# Nanobody design against an aconitase X swivel domain

The target, an aconitase X swivel domain-containing protein from Actinomycetes: MLVGGTAAAEVRATSEMLSLWGGVDPATGTVIDHRHPLCGQSITGTILVLPKGKGSSTGSYVLLDALVAGTAPAGIILREVDEIISLGAVVHEEFHGATIPVVVLDDEWFQMALTARRAEVRRDGTVVLHA

The starting nanobody, 119 residues long: QVQLVESGGGLVQAGGSLRLSCTASGRIFGLKVMAWFRQAPGKEREFLATVVLDQKVEYYMDSVKGRFTISRDKGKNTVYLQMDSLKPEDTAVYYCTAQESLSSLEVYWGQGTQVTVSS

Computed backbone of the complex, before any changes:
């Protein structure tokens, strides 16, 4: 578990990387990258499942803006460590006391998360997936 | 090389609960996935839930939503299936499985334990 917390929500999943900066509108939580498989879909309040973020260090500030606006995901499941996403969640916890749990799953278990309809992240780092 | 023994089955009234256990022995250190299946009379074997041993991951099929919980005993090679709000249609032989990974060709099966839910 990279960032602690709890969340339970519907899964929004992709095997494609997503840029938080320029690829997501923080005011609405909508994926606006026209070439991304999730384009037009909201990540707000979901368990967002993606292999890794895509882009620059400014992506962490976009996540912070989304948290302030109430449009951030409820939790994030990654295939790989992502310092940008993790920093955004940690900075928000440090200054606002609210977190987005961020976990990394090995490839086989990440593939299971891609197919789930709902997921839960527990405080102890357990990921519960529902088909 | 791996032996699985299920226990905890039996007769229970509708609305009741049972806790099934599955204990693994033998060459178990490479196992990463354990799961529960069931087979009702005249029906095909049905996957229910799985737990990933080397990560804290649980996965459930829709058919058992909210009624069954898979878990493991820390420090023991035992996996459990807690079954609540049992219905007559849950009557089946319940099987435990183990494997090294989701893609493994070799799947170890227990002998099964009978669960009978009376109305």
């Amino acid at each position: 578990m990279l960032v602690g917390g709890t969340a339970a929500a519907e899964v929004r999943a992709t095997s494609e990387m997503l840029s938080l900066w320029g690829g997501v509108d923080p005011a609405t939580g909508t994926v606006i990258d026209h070439r991304h498989p999730l384009c037009g879909q909201s990540i707000t309040g979901t368990i967002l499942v993606l292999p890794k973020g895509k882009g620059s260090s400014t992506g962490s500030y976009v996540l912070l803006d989304a948290l302030v606006a109430g449009t951030a995901p409820a939790g994030i499941i990654l295939r790989e460590v992502d310092e940008i996403i993790s920093l955004g969640a940690v900075v928000h916890e440090e200054f606002h006391g609210a977190t987005i749990p961020v976990v990394v799953l090995d490839d086989e278990w990440f593939q299971m998360a891609l197919t789930a309809r709902r997921a839960e992240v527990r405080r102890d780092g357990t990921v519960v997936l529902h088909a | 090389q791996v032996q699985l023994v299920e226990s905890g089955g039996g007769l229970v009234q509708a609305g009741g609960s049972l806790r099934l256990s599955c204990t693994a022995s033998g060459r178990i250190f490479g196992l990463k996935v354990m799961a529960w299946f069931r087979q009702a009379p005249g029906k095909e074997r049905e996957f229910l839930a799985t737990v990933v041993l080397d990560q804290k991951v649980e996965y459930y099929m829709d058919s058992v939503k909210g009624r069954f919980t898979i878990s493991r005993d820390k420090g023991k090679n035992t996996v459990y299936l807690q079954m609540d709000s049992l219905k007559p249609e849950d009557t089946a032989v319940y099987y435990c499985t183990a494997q090294e990974s989701l893609s493994s060709l070799e799947v170890y099966w227990g002998q099964g334990t009978q669960v009978t839910v009376s109305s």

Residues are numbered sequentially along each chain, not by an antibody scheme. No experiment backs these structures or binding outcomes; all are computed predictions.

The site combined a target strand, G125 to H130, with a neighboring helix bearing E108, W109 and M112. The nanobody's CDR2 and adjoining framework ran along the strand, where binder K56, E58 and Y60 made backbone hydrogen bonds to target V127, L129 and A131. Side chains from all three CDRs gathered around target W109, and CDR3 also met E108. Each variant was built on, and compared with, the best design up to that point, called the template.

## CDR2 between the helix and the strand

Q55T, in CDR2, was predicted to weaken binding greatly. The glutamine had hydrogen bonded to the backbone of target V104 and D106 while lying against L105 and W109. The variant could not be placed reliably on the target. Threonine is polar too, but probably too short to reach those backbone groups.

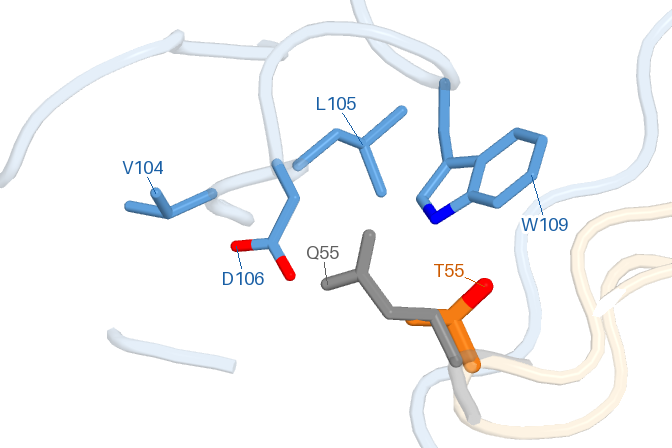
Q55T overlaid on the template's pose near target V104, L105, D106 and W109, with the old side chain gray, the new one orange and target residues blue. Each close-up shows one of several predicted models, with close polar atoms joined by dashes; some don't hold up in repeat predictions, and the text doesn't count them.

Q55K also ranked far worse, again without a dependable pose. Lysine has ample reach, and its charge might seem to suit target D106. However, it can only donate hydrogen bonds, whereas an amide both donates and accepts, so length alone was apparently insufficient.

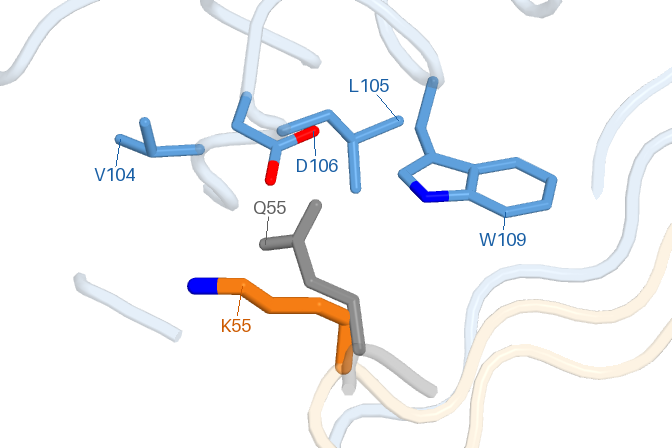
Q55K beside target V104, L105, D106 and W109.

V57P was computed to be highly unfavorable. Binder V57 had rested against target L129, between two residues that paired with the target strand, and the variant's binding mode was uncertain. Proline lacks a backbone NH and restricts the chain's shape, which could have distorted this paired stretch.

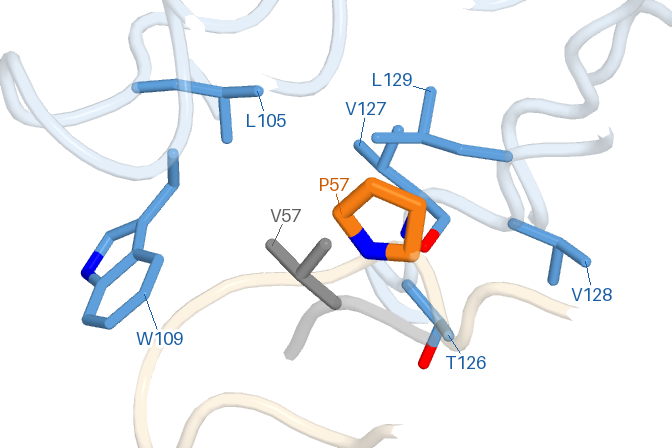
V57P overlaid on the template's pose, with target L105, W109 and T126 to L129.

## The helix face and its flanking loops

L102P, in CDR3, was predicted to improve binding. Leucine had contacted target E108, W109 and M112, and proline kept the first two. Binder D54 gained a hydrogen bond to W109, while binder S103 lost its bond to E108. In this loop, away from the strand pairing, proline may have steadied a suitable conformation. The variant became the template.

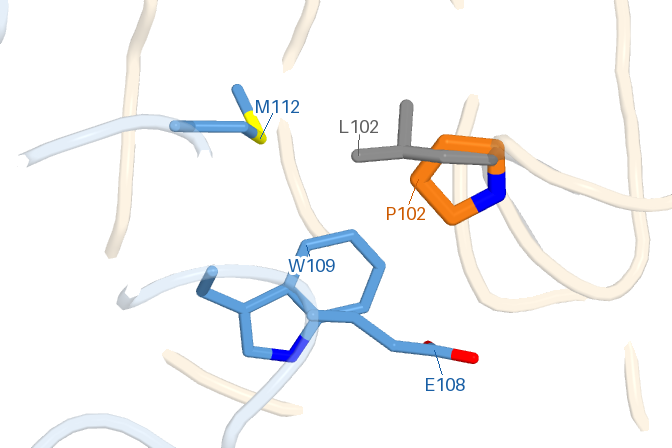
L102P against target E108, W109 and M112.

With Q55W, predicted binding was sharply reduced. The glutamine's bonds to target V104 and D106 were still present in the template, but the variant had no trustworthy placement. An indole is much bulkier than an amide and cannot reproduce its bonding pattern. Like threonine and lysine, it suggested that this pose depended on glutamine's particular size and polarity.

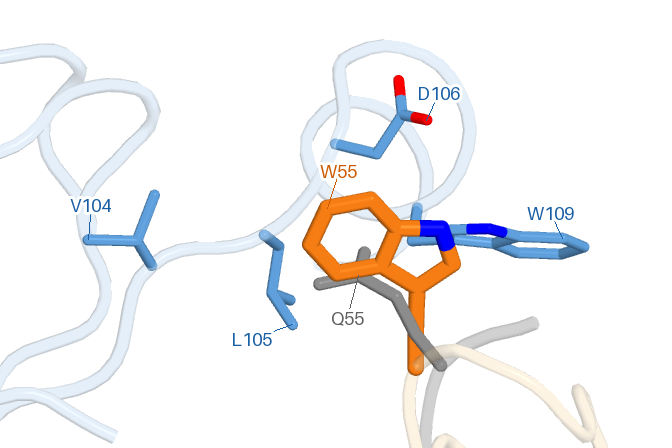
Q55W near target V104, L105, D106 and W109.

K56L/Y59N/S103D ranked far worse. In the template, binder K56 bonded to the backbone of target D124, Y59 covered target M112, L129 and A131, and S103 made no lasting contact. The variant's pose was unresolved. Losing the amine, losing the aromatic ring or adding an acid near target E108 could each have contributed.

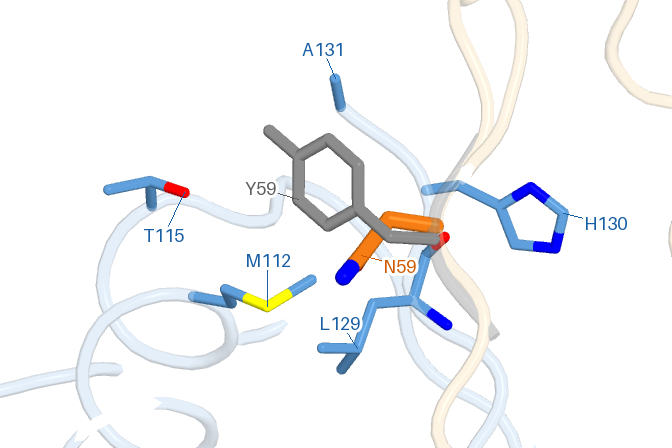
Y59N overlaid on the template's pose, with target M112, T115, L129, H130 and A131.

T50V, in CDR2, was predicted to impair binding. Threonine had only grazed target M112, and valine, similar in shape but lacking the hydroxyl, made no persistent contact. Binder D54 also ceased to sit close to the like-charged target D106, which would ordinarily help. The contacts did not explain the decline.

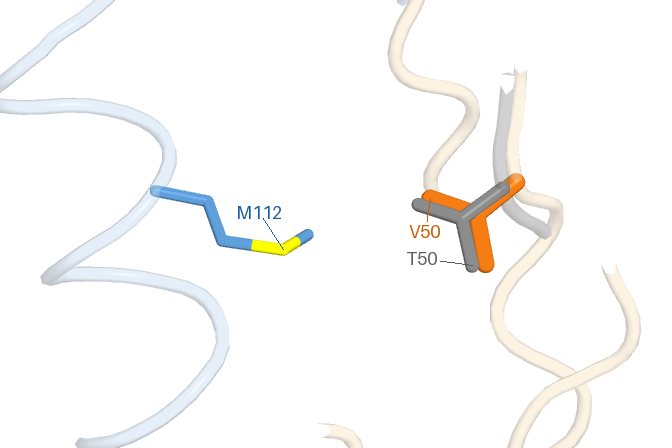
T50V near target M112.

Y59W left predicted binding essentially unchanged. Tryptophan kept the tyrosine's contacts with target M112, L129 and A131 and extended to A116. Binder E58 gained contact with target T126, but binder D54 came near another acid, target E108. The patch seemed to accept a larger aromatic ring without rewarding it, and the template kept tyrosine.

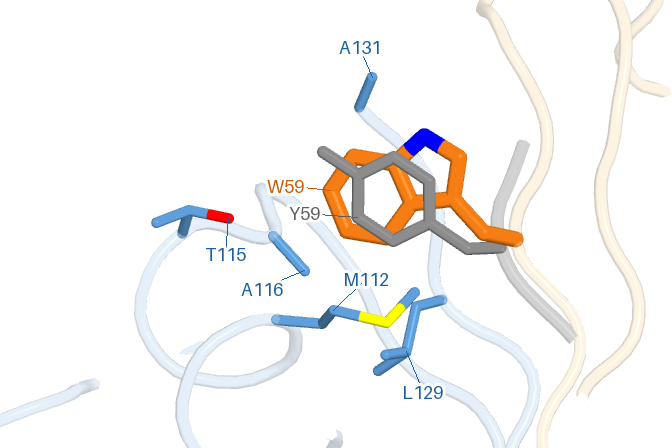
Y59W with target M112, T115, A116, L129 and A131.

K32M, in CDR1, was computed to be strongly unfavorable. Lysine had lain against target W109, whereas methionine did not engage the target consistently. Binder D54 lost its hydrogen bond to W109, and new contacts from binder V57, E58 and S103 did not compensate. A positive charge may have been useful beside the indole ring and the acidic target E108.

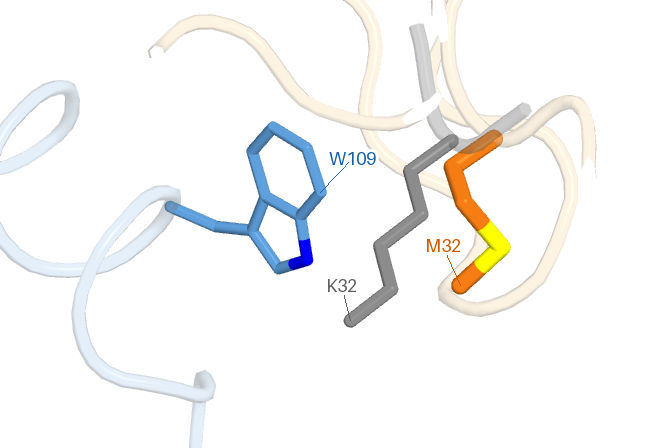
K32M near target W109.

## The strand's outer face and the surroundings of target W109

E58L, in CDR2, was predicted to strengthen binding. Glutamate had formed a salt bridge with target R122. Leucine gave that up, settled against target T126 and V128, and preserved the backbone bonds to V127 and L129. Nonpolar cover of the strand may have been worth more than an exposed ion pair.

Neighboring residues shifted as well. Binder V57 reached target W109, and binder Q55 traded its bond to target V104 for a backbone bond to T126. Binder D54 lost both its bond to W109 and its closeness to target D106. E58L joined L102P in the template.

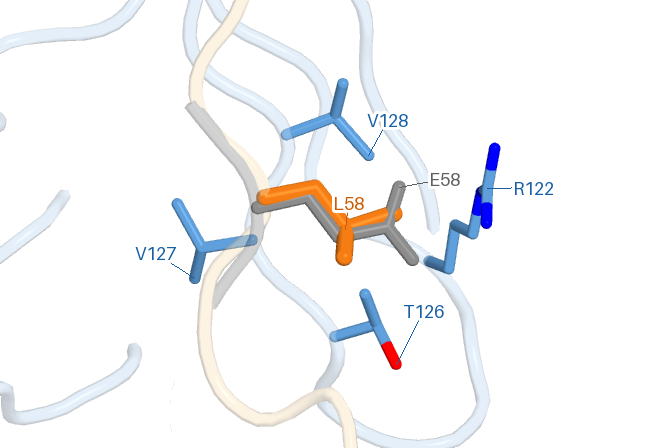
E58L with target R122, T126, V127 and V128.

With V52S, in CDR2, predicted binding stayed about level. Valine had touched target W109 and M112, and the smaller serine touched only W109. Binder T50 gained contact with W109 and binder K56 regained its bond to target D124, while binder Q55, V57 and L58 each lost a contact with the strand. These changes apparently balanced, and the template was retained.

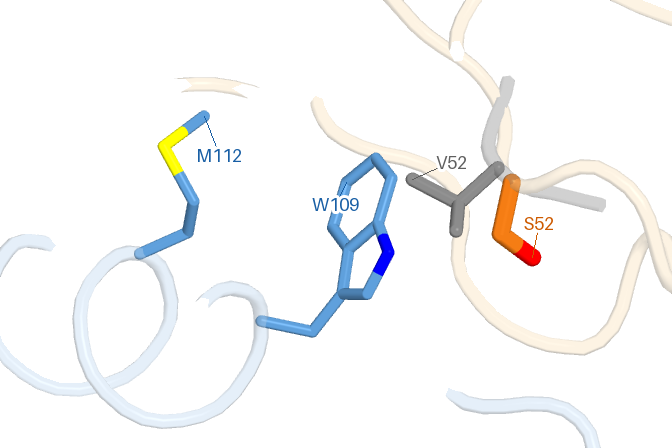
V52S against target W109 and M112.

K56W/L58N/Y59T was predicted to impair binding severely. All three replaced binder residues lay along the paired strand: K56 bonded to target V127, L58 covered T126 and V128, and Y59 spanned M112, L129 and A131 while hydrogen bonding to T115. No credible pose emerged. Small polar residues at 58 and 59 would cover these surfaces poorly, though the tryptophan could also have been responsible.

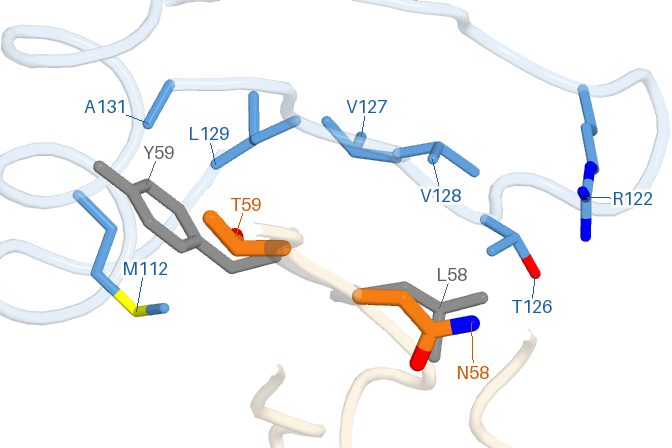
Y59T and L58N overlaid on the template's pose, with target M112, R122, T126 to L129 and A131.

V51I/V52S/S103T ranked better. Binder positions 51 and 103 had made no stable contact; now I51 brushed target W109 and T103 brushed target E108. S52 kept W109 but lost M112. The other shifts repeated those seen with V52S alone, with an added contact between binder S101 and E108.

Since V52S had been neutral by itself, the gain presumably required at least one of the other substitutions, but the slight new contacts did not reveal which. All three entered the template.

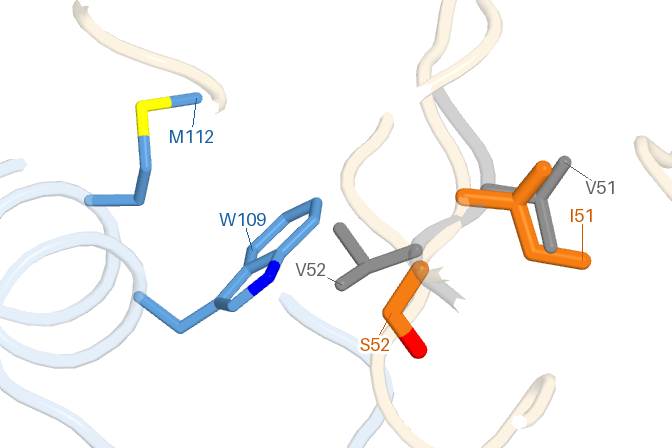
V52S and V51I near target W109 and M112.

## The ends of the paired strand and the helix

Q55M/Y59M/P102T was computed to be unfavorable. By now binder Q55 only skimmed target T126, as did the methionine replacing it. Binder M59 kept target M112 and L129 but lost A131 and the hydrogen bond to T115, and binder T102 lacked the proline's contact with target E108. Binder K56 also lost its bond to target D124, although binder D62 gained a backbone bond to A131. Reduced coverage at 59 and 102 was a plausible cause, but neither substitution was isolated.

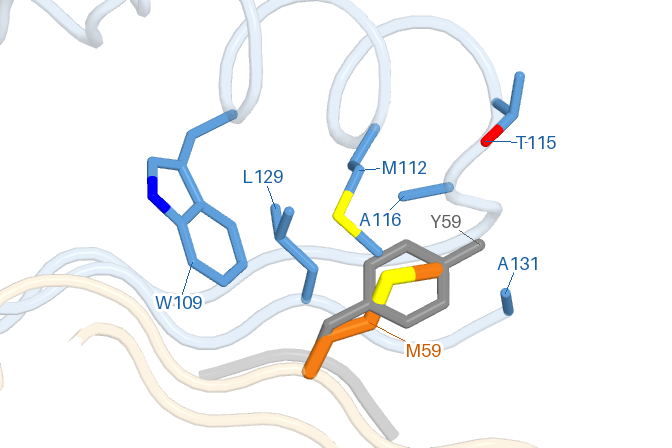
Y59M with target W109, M112, T115, A116, L129 and A131.

V33L/T50S/K56T was predicted to weaken binding. Binder L33 still met target W109, but S50 lost that contact and only approached M112. Binder T56 kept the backbone pairing with target V127 without the lysine's bond to D124. Among other shifts, binder K32 gained a salt bridge with target E108, while binder S101 lost contact with it. The shorter side chains may have cost more than the new ion pair supplied, though their separate effects were unknown.

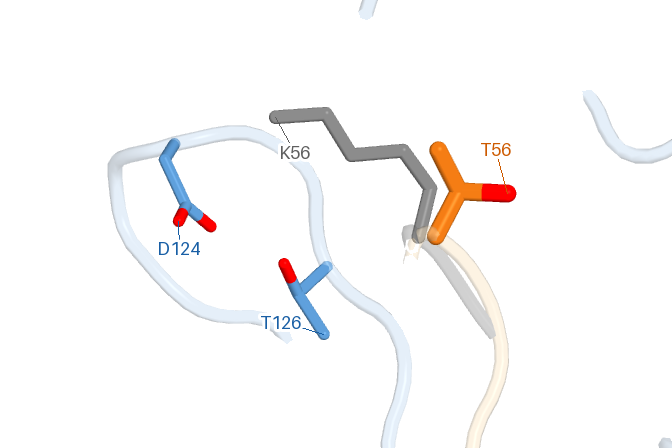
K56T beside target D124 and T126.

## The middle of the strand pairing

V57W ranked far worse. Binder V57 had been tucked against target W109, and the variant could not be positioned with any certainty. A second indole probably did not fit between the helix and the strand. Together with V57P, this suggested a need for a compact side chain on an ordinary strand backbone.

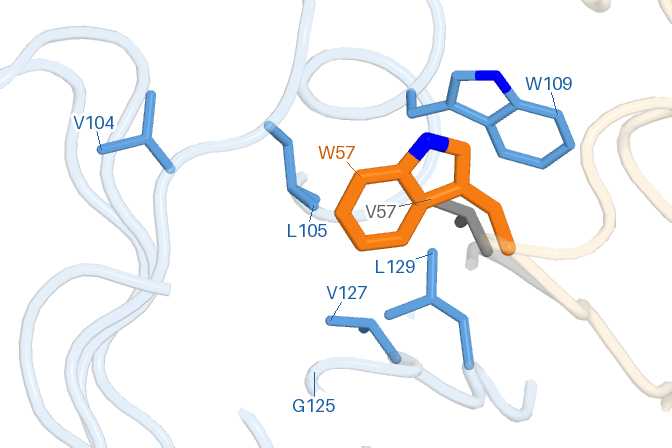
V57W among target V104, L105, W109, G125, V127 and L129.

L58G reduced predicted binding. Glycine preserved the backbone bonds to target V127 and L129 but lost the leucine's contact with V128. New hydrogen bonds from binder Q55 to target D106 did not make up the difference. As with E58L, the result pointed to the value of nonpolar cover here, although glycine's flexibility may also have mattered.

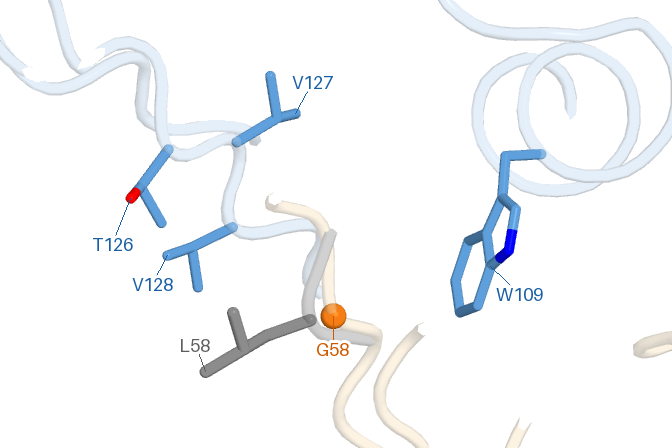
L58G with target W109, T126, V127 and V128.

K56R/L58I/Y59H was computed to be very unfavorable, although much of the interface survived. Binder R56 kept the bonds to target D124 and V127 and added contacts with G125 and T126, while I58 matched the leucine's contacts. Binder H59 still covered target M112, L129 and A131 but lost the bond to T115. Elsewhere, binder M61, S101 and P102 each lost a contact, and Q55 and T103 each gained one. These modest changes did not account for so large a drop or single out one substitution.

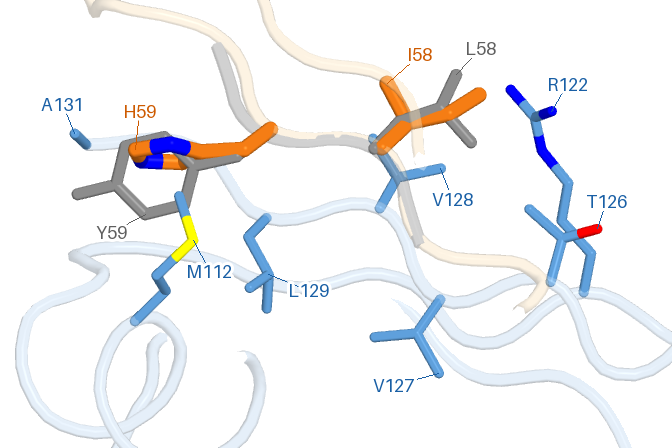
Y59H and L58I with target M112, R122, T126 to L129 and A131.

## What the target favors

The best design carried V51I/V52S/E58L/L102P/S103T. It ranked far better than the starting nanobody, and its interface was predicted with confidence.

Its sequence: QVQLVESGGGLVQAGGSLRLSCTASGRIFGLKVMAWFRQAPGKEREFLATISLDQKVLYYMDSVKGRFTISRDKGKNTVYLQMDSLKPEDTAVYYCTAQESPTSLEVYWGQGTQVTVSS

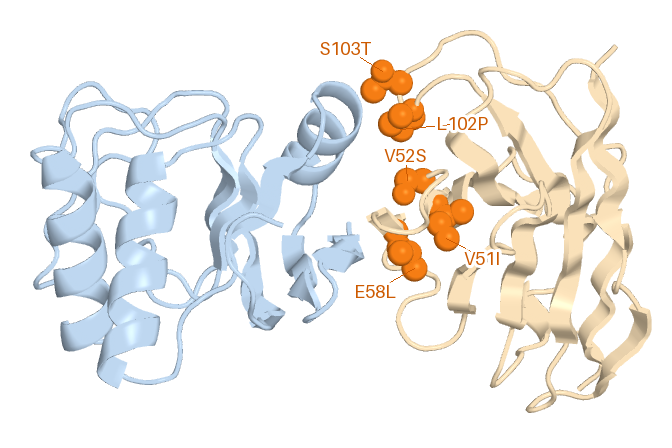
The whole final complex, with the target pale blue, the binder pale orange and side chains that differ from the start shown as orange spheres.

The predictions favored a binder that extends the target's sheet, with the backbones of binder 56, 58 and 60 paired to target V127, L129 and A131. Along this stretch they favored a compact valine at 57 and a nonpolar leucine at 58 over target V128, even at the cost of a salt bridge. At 59, tyrosine or tryptophan suited the patch formed by target M112, L129 and A131. The best design also kept K56 reaching to target D124 and Y60 against target V128 and H130, although neither was varied alone.

On the helix, the favored arrangement surrounded target W109 with small side chains at binder 33, 50, 52 and 57, with P102 against target E108, W109 and M112. Position 52 accepted either valine or serine. Binder K32 and T50 were preferred to their nonpolar replacements, and Q55 resisted every single substitution while it bonded to the target's backbone, though that role later faded.

The predictions argued against proline or a bulky ring at 57, removal of the side chain at 58, and loss of the charge at 32. They also disfavored every combination that replaced K56 or Y59, even with similar residues, so changes along the paired strand are best examined one at a time.